The target is the antitoxin SocA-like Panacea domain-containing protein from Fusobacterium.

Target sequence: MFDAVQLAWFILRRCANSGTPISNLQLQKMLYFLQRANLQRENEALFFQNIRAWQFGPVVREVYYTFSVFSSLKIIPEDSDPNPVDIILEPFLLEEIDRRSTQRPWDLVDETHQKGGAWDIIFRDGLGNDKIIPLELIRNDG

Starting antibody Fv: VH: QVQLVQSGAEVKKPGASVKVSCKAFGYTFTYFAIHWVRQAPGQGLEWVGWINPKSGVTNYAQKFQGRVTMTRDTSISTAYMELSRLRSDDTAVYYCARIGFFILGFAIWGQGTMVTVSS VL: DIQMTQSPSSVSASVGDRVTIACRASESVDKDLNWYQQRPGKAPQLLIYAASILQSGVPSRFSGSGSGTDFTLTINSLQPEDFATYYCQQSYGDKLTFGGGTKLEIK

The two are predicted to dock like this:
């Protein structure tokens, strides 16, 4: 189980190096989809931080505040930024990252907003703002 | 309550420099970029650039490259914008701004700083 | 840089009227489009973000629509406080840009 902030730096570096840098909004959706994929395939959480229901979909708060300074801009890590060389992901997770990095940000948001999905169940049109989305709901999403 | 408070009005001659400050209150200063936007009298809004207060990294509009410098002092939660080699068409109100907590637009604006450049 | 073109540059209208303001981007900005209201002598205020989402406290007579390159701000049943200048702004690119503004004046 990884630290989501370290995983975020890994994702950002991979996307930038592949020529498809992503924004903080895309990063949050990416973390959700990776967590879901790992829960569904390996029956384990990929990272230990909670995912919470926000207006624009699932968010890992710790990652949000790490990258909030970039607003809506694409994030390109600099050499002085963390480089988590000890993170090794299974191929299906790397494929998920690469595929999702080319999707439109608002299409990623829309996918997480599907009626009856994990986020929708918790967010309840704002009544559940900032509430934790339980891992079991995430595993059963989609 | 989140707010941005700017330094007072400035009168400068052409060729001089001006440095405007923007002090942040009510939130963790290093969590959000500070943007600078100016408005000449009777004209529209013009984005000047932004600074990452944690790293000090900046991004400037091409028009201002080479004349603008943005800095910050995290110990006093203050961002600065310095504009050099002033011309009369730099006369404007200069605003600092920040995104809202759960939104992507500029929800928080400073009160503006009038900079007048006249011979 | 992504250029934002607003039209019209000014409009005269009466209280109770419906007004539509257009904003066009030189390339797609997806939904990363914000609208601001500015009253004379005041800092701008955010009205709408993400093309169509109203900022907290903004009256429901304001609405935004569009995606990609073409966006509109609509004000239904104008009130006296709505006479101001309106700006669109894209936040998609690494350099942000504003539209030229639309001044809404009382007829």
């Amino acid at each position: 189980m990884f630290d989501a902030v370290q995983l975020a730096w890994f994702i950002l570096r991979r996307c930038a190096n592949s020529g498809t840098p992503i924004s903080n909004l895309q990063l949050q959706k990416m973390l959700y989809f990776l967590q879901r994929a790992n829960l569904q395939r390996e029956n384990e959480a990929l990272f230990f931080q909670n995912i919470r229901a926000w207006q624009f979909g699932p968010v890992v708060r710790e990652v949000y505040y790490t990258f909030s300074v970039f607003s809506s801009l694409k994030i390109i890590p600099e050499d002085s930024d963390p480089n988590p060389v000890d993170i090794i992901l299974e191929p299906f997770l790397l494929e998920e990252i690469d595929r999702r990095s080319t999707q439109r940000p608002w299409d990623l948001v829309d996918e997480t907003h599907q009626k009856g999905g994990a986020w929708d169940i918790i967010f309840r049109d704002g009544l559940g703002n900032d509430k934790i989305i339980p891992l079991e709901l995430i595993r059963n999403d989609g | 309550q989140v707010q941005l408070v700017q330094s007072g009005a400035e009168v400068k001659k052409p060729g001089a420099s001006v440095k405007v400050s923007c002090k942040a209150f009510g939130y963790t200063f290093t969590y959000f970029a500070i943007h600078w936007v100016r408005q000449a009298p009777g004209q529209g809004l013009e984005w000047v650039g932004w600074i990452n207060p944690k790293s000090g990294v900046t991004n400037y509009a091409q028009k201002f490259q080479g004349r603008v410098t943005m800095t910050r002092d995290t110990s006093i939660s203050t961002a600065y914008m310095e504009l050099s080699r002033l011309r009369s068409d730099d006369t404007a109100v200069y605003y600092c701004a920040r995104i809202g907590f759960f939104i992507l637009g500029f929800a928080i604006w400073g009160q503006g700083t009038m900079v007048t450049v006249s011979s | 840089d992504i250029q934002m073109t607003q039209s019209p540059s000014s409009v005269s209208a009466s209280v109770g009227d419906r007004v539509t303001i257009a904003c066009r981007a030189s390339e797609s900005v997806d939904k990363d489009l914000n609208w601001y209201q500015q009253r004379p002598g005041k800092a701008p205020q955010l009205l709408i973000y993400a093309a169509s989402i109203l900022q907290s406290g903004v009256p429901s007579r304001f609405s935004g629509s569009g995606s990609g390159t073409d966006f509109t701000l609509t004000i239904n049943s104008l009130q006296p406080e709505d006479f101001a200048t309106y700006y669109c702004q894209q936040s998609y690119g690494d350099k942000l840009t504003f539209g030229g503004g639309t001044k809404l004046e009382i007829k």

All structures and binding effects described here are computed predictions, and none is measured.

## Variant 1: L:Asp30

Mutating L:aspartate 30 to tyrosine is expected to hurt binding (H: and L: mark the antibody's heavy and light chains, each numbered sequentially). The aspartate forms a salt bridge with target Arg104, which a neutral ring cannot replace. That loss is a plausible cause, although the variant cannot be placed reliably on the target. The starting design remains the template, the best design so far.

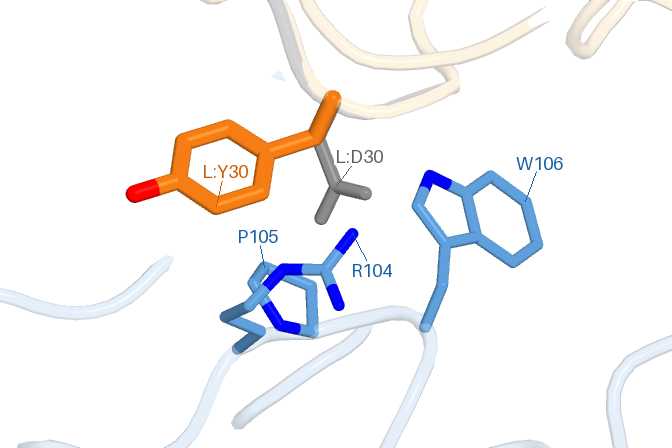
L:aspartate 30 to tyrosine, overlaid on the template's pose near target Arg104 and Trp106, with the old side chain gray, the new one orange and target residues blue. Dashes in these pictures mark polar contacts in a single prediction; the text counts only contacts that most of the models share.

## Variant 2: H:Thr30 and H:Tyr31

Changing H:threonine 30 to phenylalanine and H:tyrosine 31 to proline is computed to be unfavorable, and neither is kept. H:Thr30 only grazes target Val69, but H:Tyr31 rests against target Tyr65 and hydrogen-bonds through its backbone to target Ser68 and Val69. Proline lacks an amide hydrogen and restricts the backbone, so it may disrupt this arrangement. The variant's pose is uncertain, and either mutation could contribute.

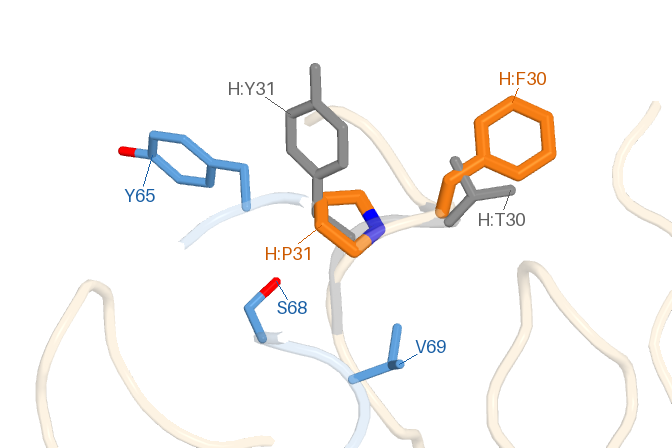
H:threonine 30 to phenylalanine and H:tyrosine 31 to proline, overlaid on the template's pose beside target Tyr65, Ser68 and Val69.

## Variant 3: H:Phe32

With H:phenylalanine 32 changed to lysine, the antibody is less likely to bind, by the model. The ring lies against target Ser68, and a charge may be costly to bury there. No dependable pose is available to check this, and the phenylalanine stays.

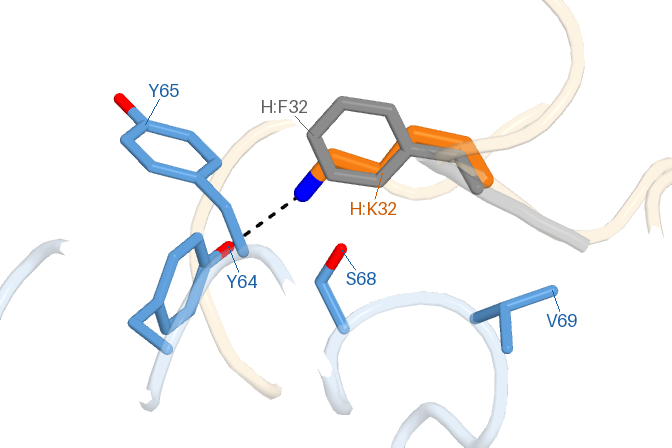
H:phenylalanine 32 to lysine, with target Tyr64, Tyr65, Ser68 and Val69.

## Variant 4: H:Asn52 and H:Phe102

Together, H:asparagine 52 to lysine and H:phenylalanine 102 to isoleucine are expected to hurt. In the template, H:Asn52 touches target Val69 and H:Phe102 meets target Trp54. Lysine may suit the nonpolar valine poorly, or branched isoleucine may fit badly against the tryptophan. The variant's placement is too uncertain to tell, and both are dropped.

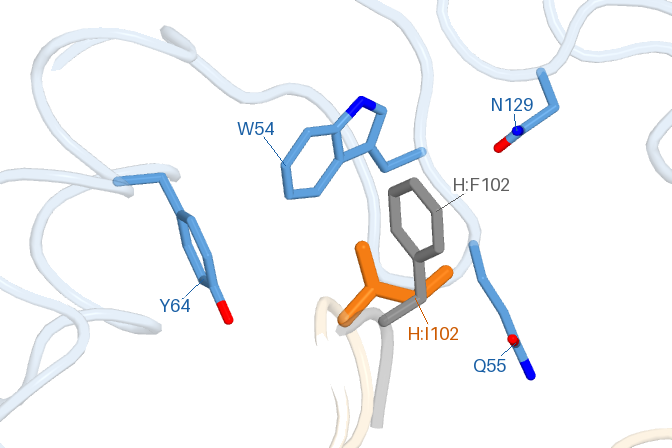
H:phenylalanine 102 to isoleucine, near target Trp54, Gln55 and Tyr64.

## Variant 5: H:Pro53 and L:Lys31

The pairing of H:proline 53 to threonine with L:lysine 31 to arginine is computed to be strongly favorable and becomes the template. Arginine preserves the contact with target Trp106 and adds a salt bridge to target Asp110. Its flat, charged tip suits an aromatic ring beside an acid. H:Thr53, like the proline, only brushes target Val69, but it may relax the CDR-H2 backbone. The gain belongs to the pair.

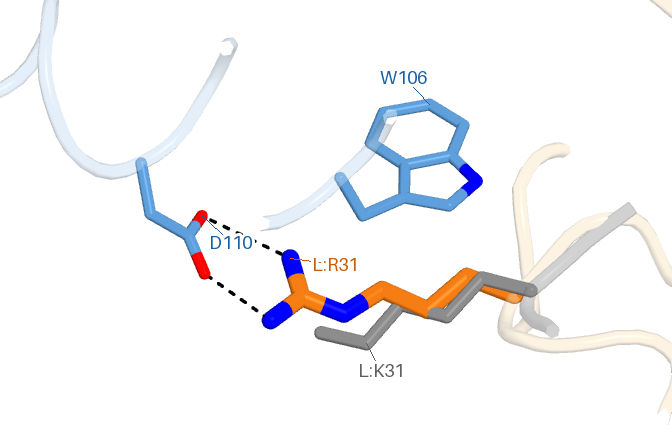
L:lysine 31 to arginine, with target Trp106 and Asp110.

## Variant 6: L:Arg31 and L:Tyr49

Returning L:arginine 31 to lysine while changing L:tyrosine 49 to valine leaves predicted binding about the same, so the template stands. The bridge to target Asp110 disappears, while valine still reaches target Phe56. Elsewhere, H:Phe32 picks up target Tyr64 and Tyr65, and L:Ile53 picks up target Gln55. These contacts may offset the loss, or the bridge may matter less than variant 5 suggests.

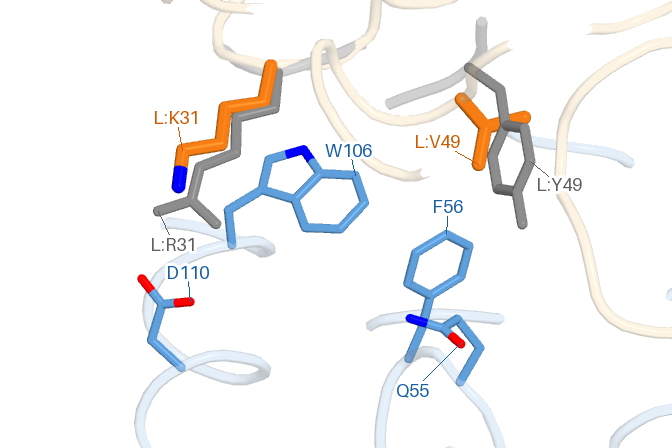
L:arginine 31 to lysine and L:tyrosine 49 to valine, with target Gln55, Phe56, Trp106 and Asp110.

## Variant 7: H:Phe102 and L:Ser91

This variant combines H:phenylalanine 102 to tyrosine with L:serine 91 to arginine and is far less likely to bind, by the model. H:Phe102 sits against target Trp54 and Phe56, and the L:Ser91 backbone hydrogen-bonds to target Ser72. A buried hydroxyl or a crowded arginine could explain the result, but the new contacts cannot be predicted with confidence. Neither mutation carries forward.

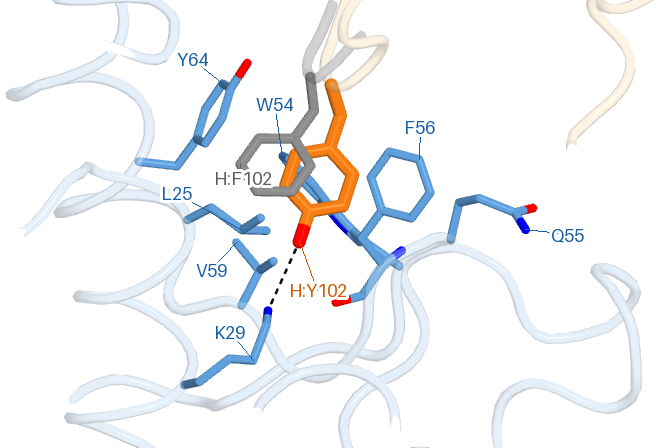
H:phenylalanine 102 to tyrosine, among target Leu25, Trp54, Phe56 and Tyr64.

## Variant 8: H:Thr53

On its own, H:threonine 53 to phenylalanine is expected to hurt greatly, so threonine stays. Its marginal contact with target Val69 gives way to no consistent contact at all. So small a loss does not explain the penalty; the bulky ring may instead disturb the loop's shape.

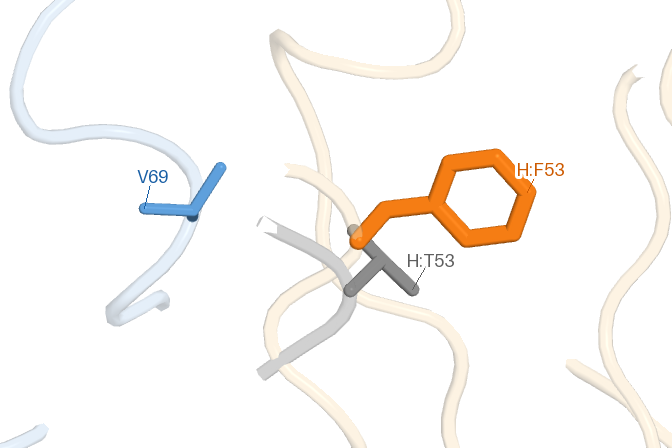
H:threonine 53 to phenylalanine, with target Val69.

## Variant 9: H:Phe101 and H:Phe102

Two CDR-H3 mutations, H:phenylalanine 101 to isoleucine and H:phenylalanine 102 to methionine, are expected to help greatly, and both enter the template. H:Ile101 keeps target Trp54 and Tyr64 but gives up Tyr65. H:Met102 keeps target Trp54, trades Phe56 for Leu25 and Tyr64, and makes a backbone hydrogen bond to Tyr64. A compact branched side chain and a flexible one may fit this aromatic patch better than two rigid rings.

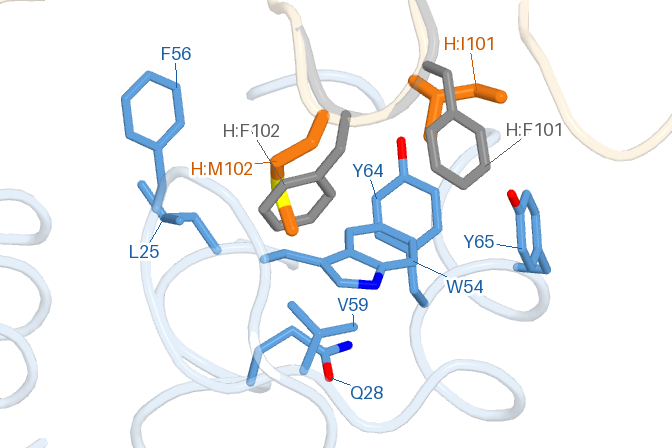
H:phenylalanine 101 to isoleucine and H:phenylalanine 102 to methionine, among target Leu25, Trp54, Phe56, Tyr64 and Tyr65.

## Variant 10: H:Thr53 and L:Gly93

Combining H:threonine 53 to phenylalanine with L:glycine 93 to histidine is computed to be highly unfavorable, and the template is unchanged. The phenylalanine skims target Val69 as threonine does, while histidine loses glycine's faint contacts with target Ser72 and Leu73. These shifts explain little. Variant 8 suggests that the phenylalanine could be enough, leaving the histidine's effect unknown.

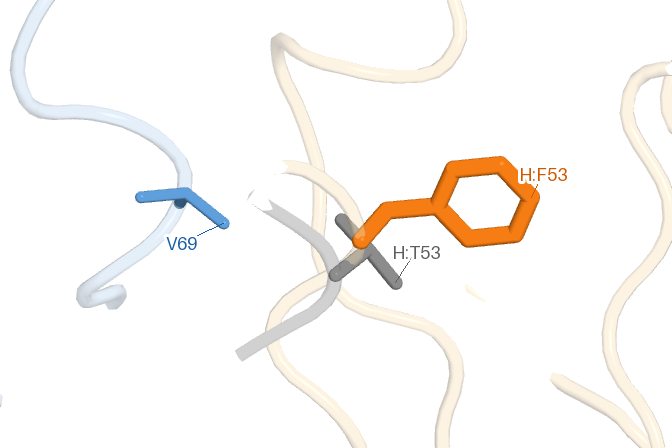
H:threonine 53 to phenylalanine, shown near target Val69.

## Variant 11: H:Ile101 and H:Leu104

Mutating H:isoleucine 101 to tryptophan and H:leucine 104 to asparagine makes binding less likely, by the model. Tryptophan adds packing and a hydrogen bond with target Tyr65, but neighboring H:Met102 loses its packing against target Tyr64. H:Asn104 retains target Ser72 and loses Ser71. The large ring may displace its neighbor, or the polar asparagine may fill leucine's space poorly. Both are set aside.

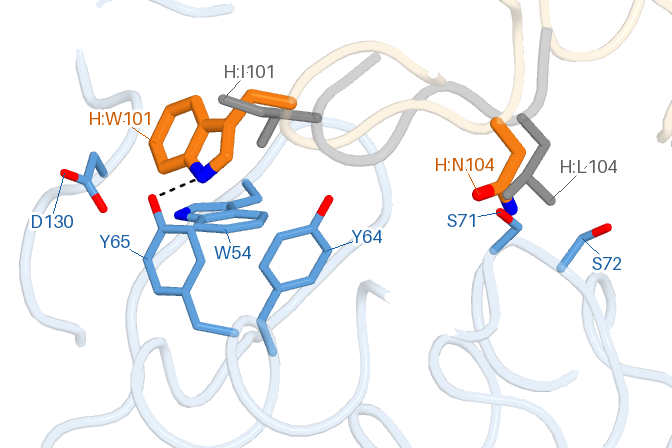
H:isoleucine 101 to tryptophan and H:leucine 104 to asparagine, with target Trp54, Tyr64, Tyr65, Ser71 and Ser72.

## Variant 12: L:Asp30 and L:Ala50

L:aspartate 30 to tryptophan, made alongside L:alanine 50 to valine, is expected to hurt substantially, and neither is retained. Tryptophan leans on target Arg104 but cannot form the salt bridge. Valine keeps alanine's contacts with target Phe56 and Trp106, while H:Leu104 loses target Ser71. As in variant 1, the missing charge pair is a likely factor, though valine's extra bulk may contribute.

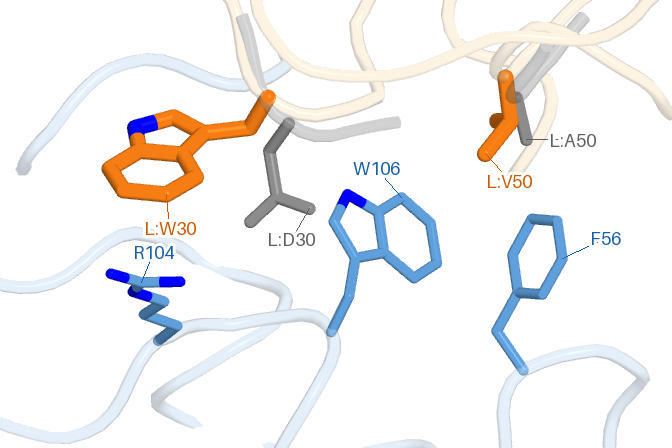
L:aspartate 30 to tryptophan and L:alanine 50 to valine, with target Phe56, Arg104 and Trp106.

## Variant 13: L:Ile53

The single mutation L:isoleucine 53 to alanine is computed to be favorable and joins the template. Isoleucine presses against target Phe56, whereas alanine hardly reaches it or target Gln55. However, the framework residue L:Tyr49 now lies against target Gln55 and hydrogen-bonds to it. The smaller side chain appears to make room for a neighbor's interaction.

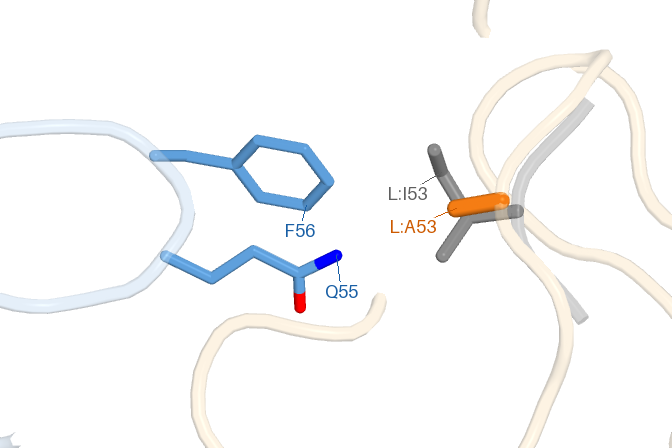
L:isoleucine 53 to alanine, with target Gln55 and Phe56.

## Variant 14: H:Ala33 and L:Tyr49

Changing H:alanine 33 to asparagine and L:tyrosine 49 to serine is expected to hurt, so the template stays. Asparagine gains packing and a hydrogen bond to the backbone of target Val69. H:Met102 also reaches target Gln28, and H:Ile103 and L:Ala53 meet target Phe56. Serine, however, loses both interactions with target Gln55 and most of the contact with Phe56. That loss may outweigh the gains, although the asparagine is not tested alone.

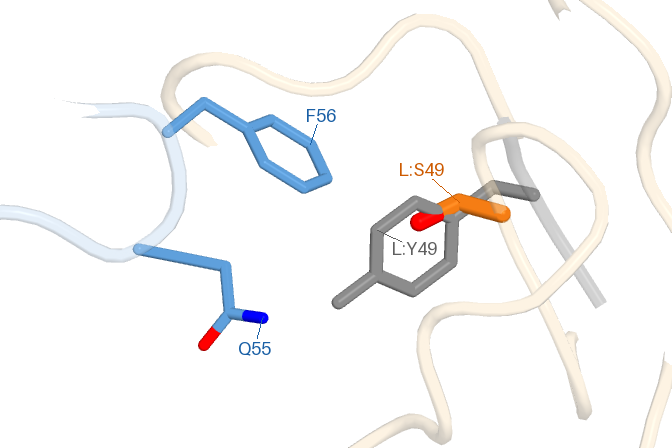
L:tyrosine 49 to serine, with target Gln55 and Phe56.

## Overall best design

Variant 13 is the best design and is far more likely to bind than the start, by the model. It carries H:proline 53 to threonine, H:phenylalanine 101 to isoleucine, H:phenylalanine 102 to methionine, L:lysine 31 to arginine and L:isoleucine 53 to alanine.

Final sequence: VH: QVQLVQSGAEVKKPGASVKVSCKAFGYTFTYFAIHWVRQAPGQGLEWVGWINTKSGVTNYAQKFQGRVTMTRDTSISTAYMELSRLRSDDTAVYYCARIGIMILGFAIWGQGTMVTVSS VL: DIQMTQSPSSVSASVGDRVTIACRASESVDRDLNWYQQRPGKAPQLLIYAASALQSGVPSRFSGSGSGTDFTLTINSLQPEDFATYYCQQSYGDKLTFGGGTKLEIK

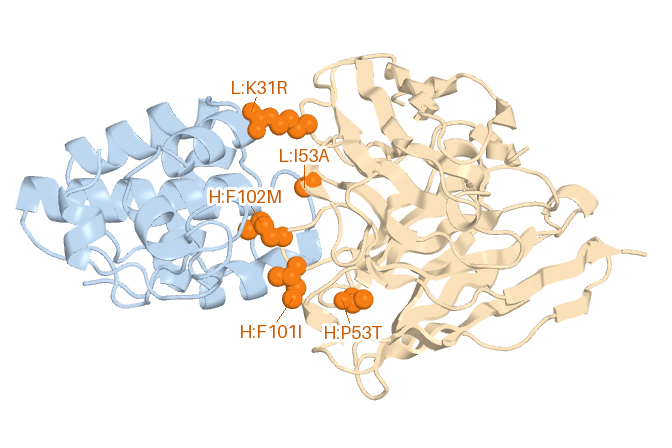
The whole final complex, with the target pale blue, the antibody pale orange and side chains that differ from the start as orange spheres.

## What the predictions favor

At the aromatic patch of target Trp54, Phe56 and Tyr64, the predictions favor nonpolar side chains without rings, namely H:Ile101 paired with H:Met102. The stretch from target Tyr65 to Leu73 is covered by aromatic H:Tyr31, H:Phe32 and H:Trp50, aliphatic H:Ile99 and H:Leu104, and neutral H:Asn52, with backbone hydrogen bonds from H:Tyr31 and L:Ser91.

Around target Trp106, they favor complementary charges. Acidic L:Asp30 faces target Arg104, and basic L:Arg31 faces target Asp110, though the evidence for arginine is weaker. L:Asp32 hydrogen-bonds to the tryptophan, and small L:Ala50 sits against it. Target Gln55 and Phe56 are best served by L:Tyr49 with a small neighbor at L:53.

The clearest things to avoid are an aromatic replacement for L:Asp30, lysine at H:32 and phenylalanine at H:53. Proline at H:31, tryptophan at H:101, isoleucine or tyrosine at H:102, serine at L:49 and arginine at L:91 are also suspect, but each appears only alongside another mutation.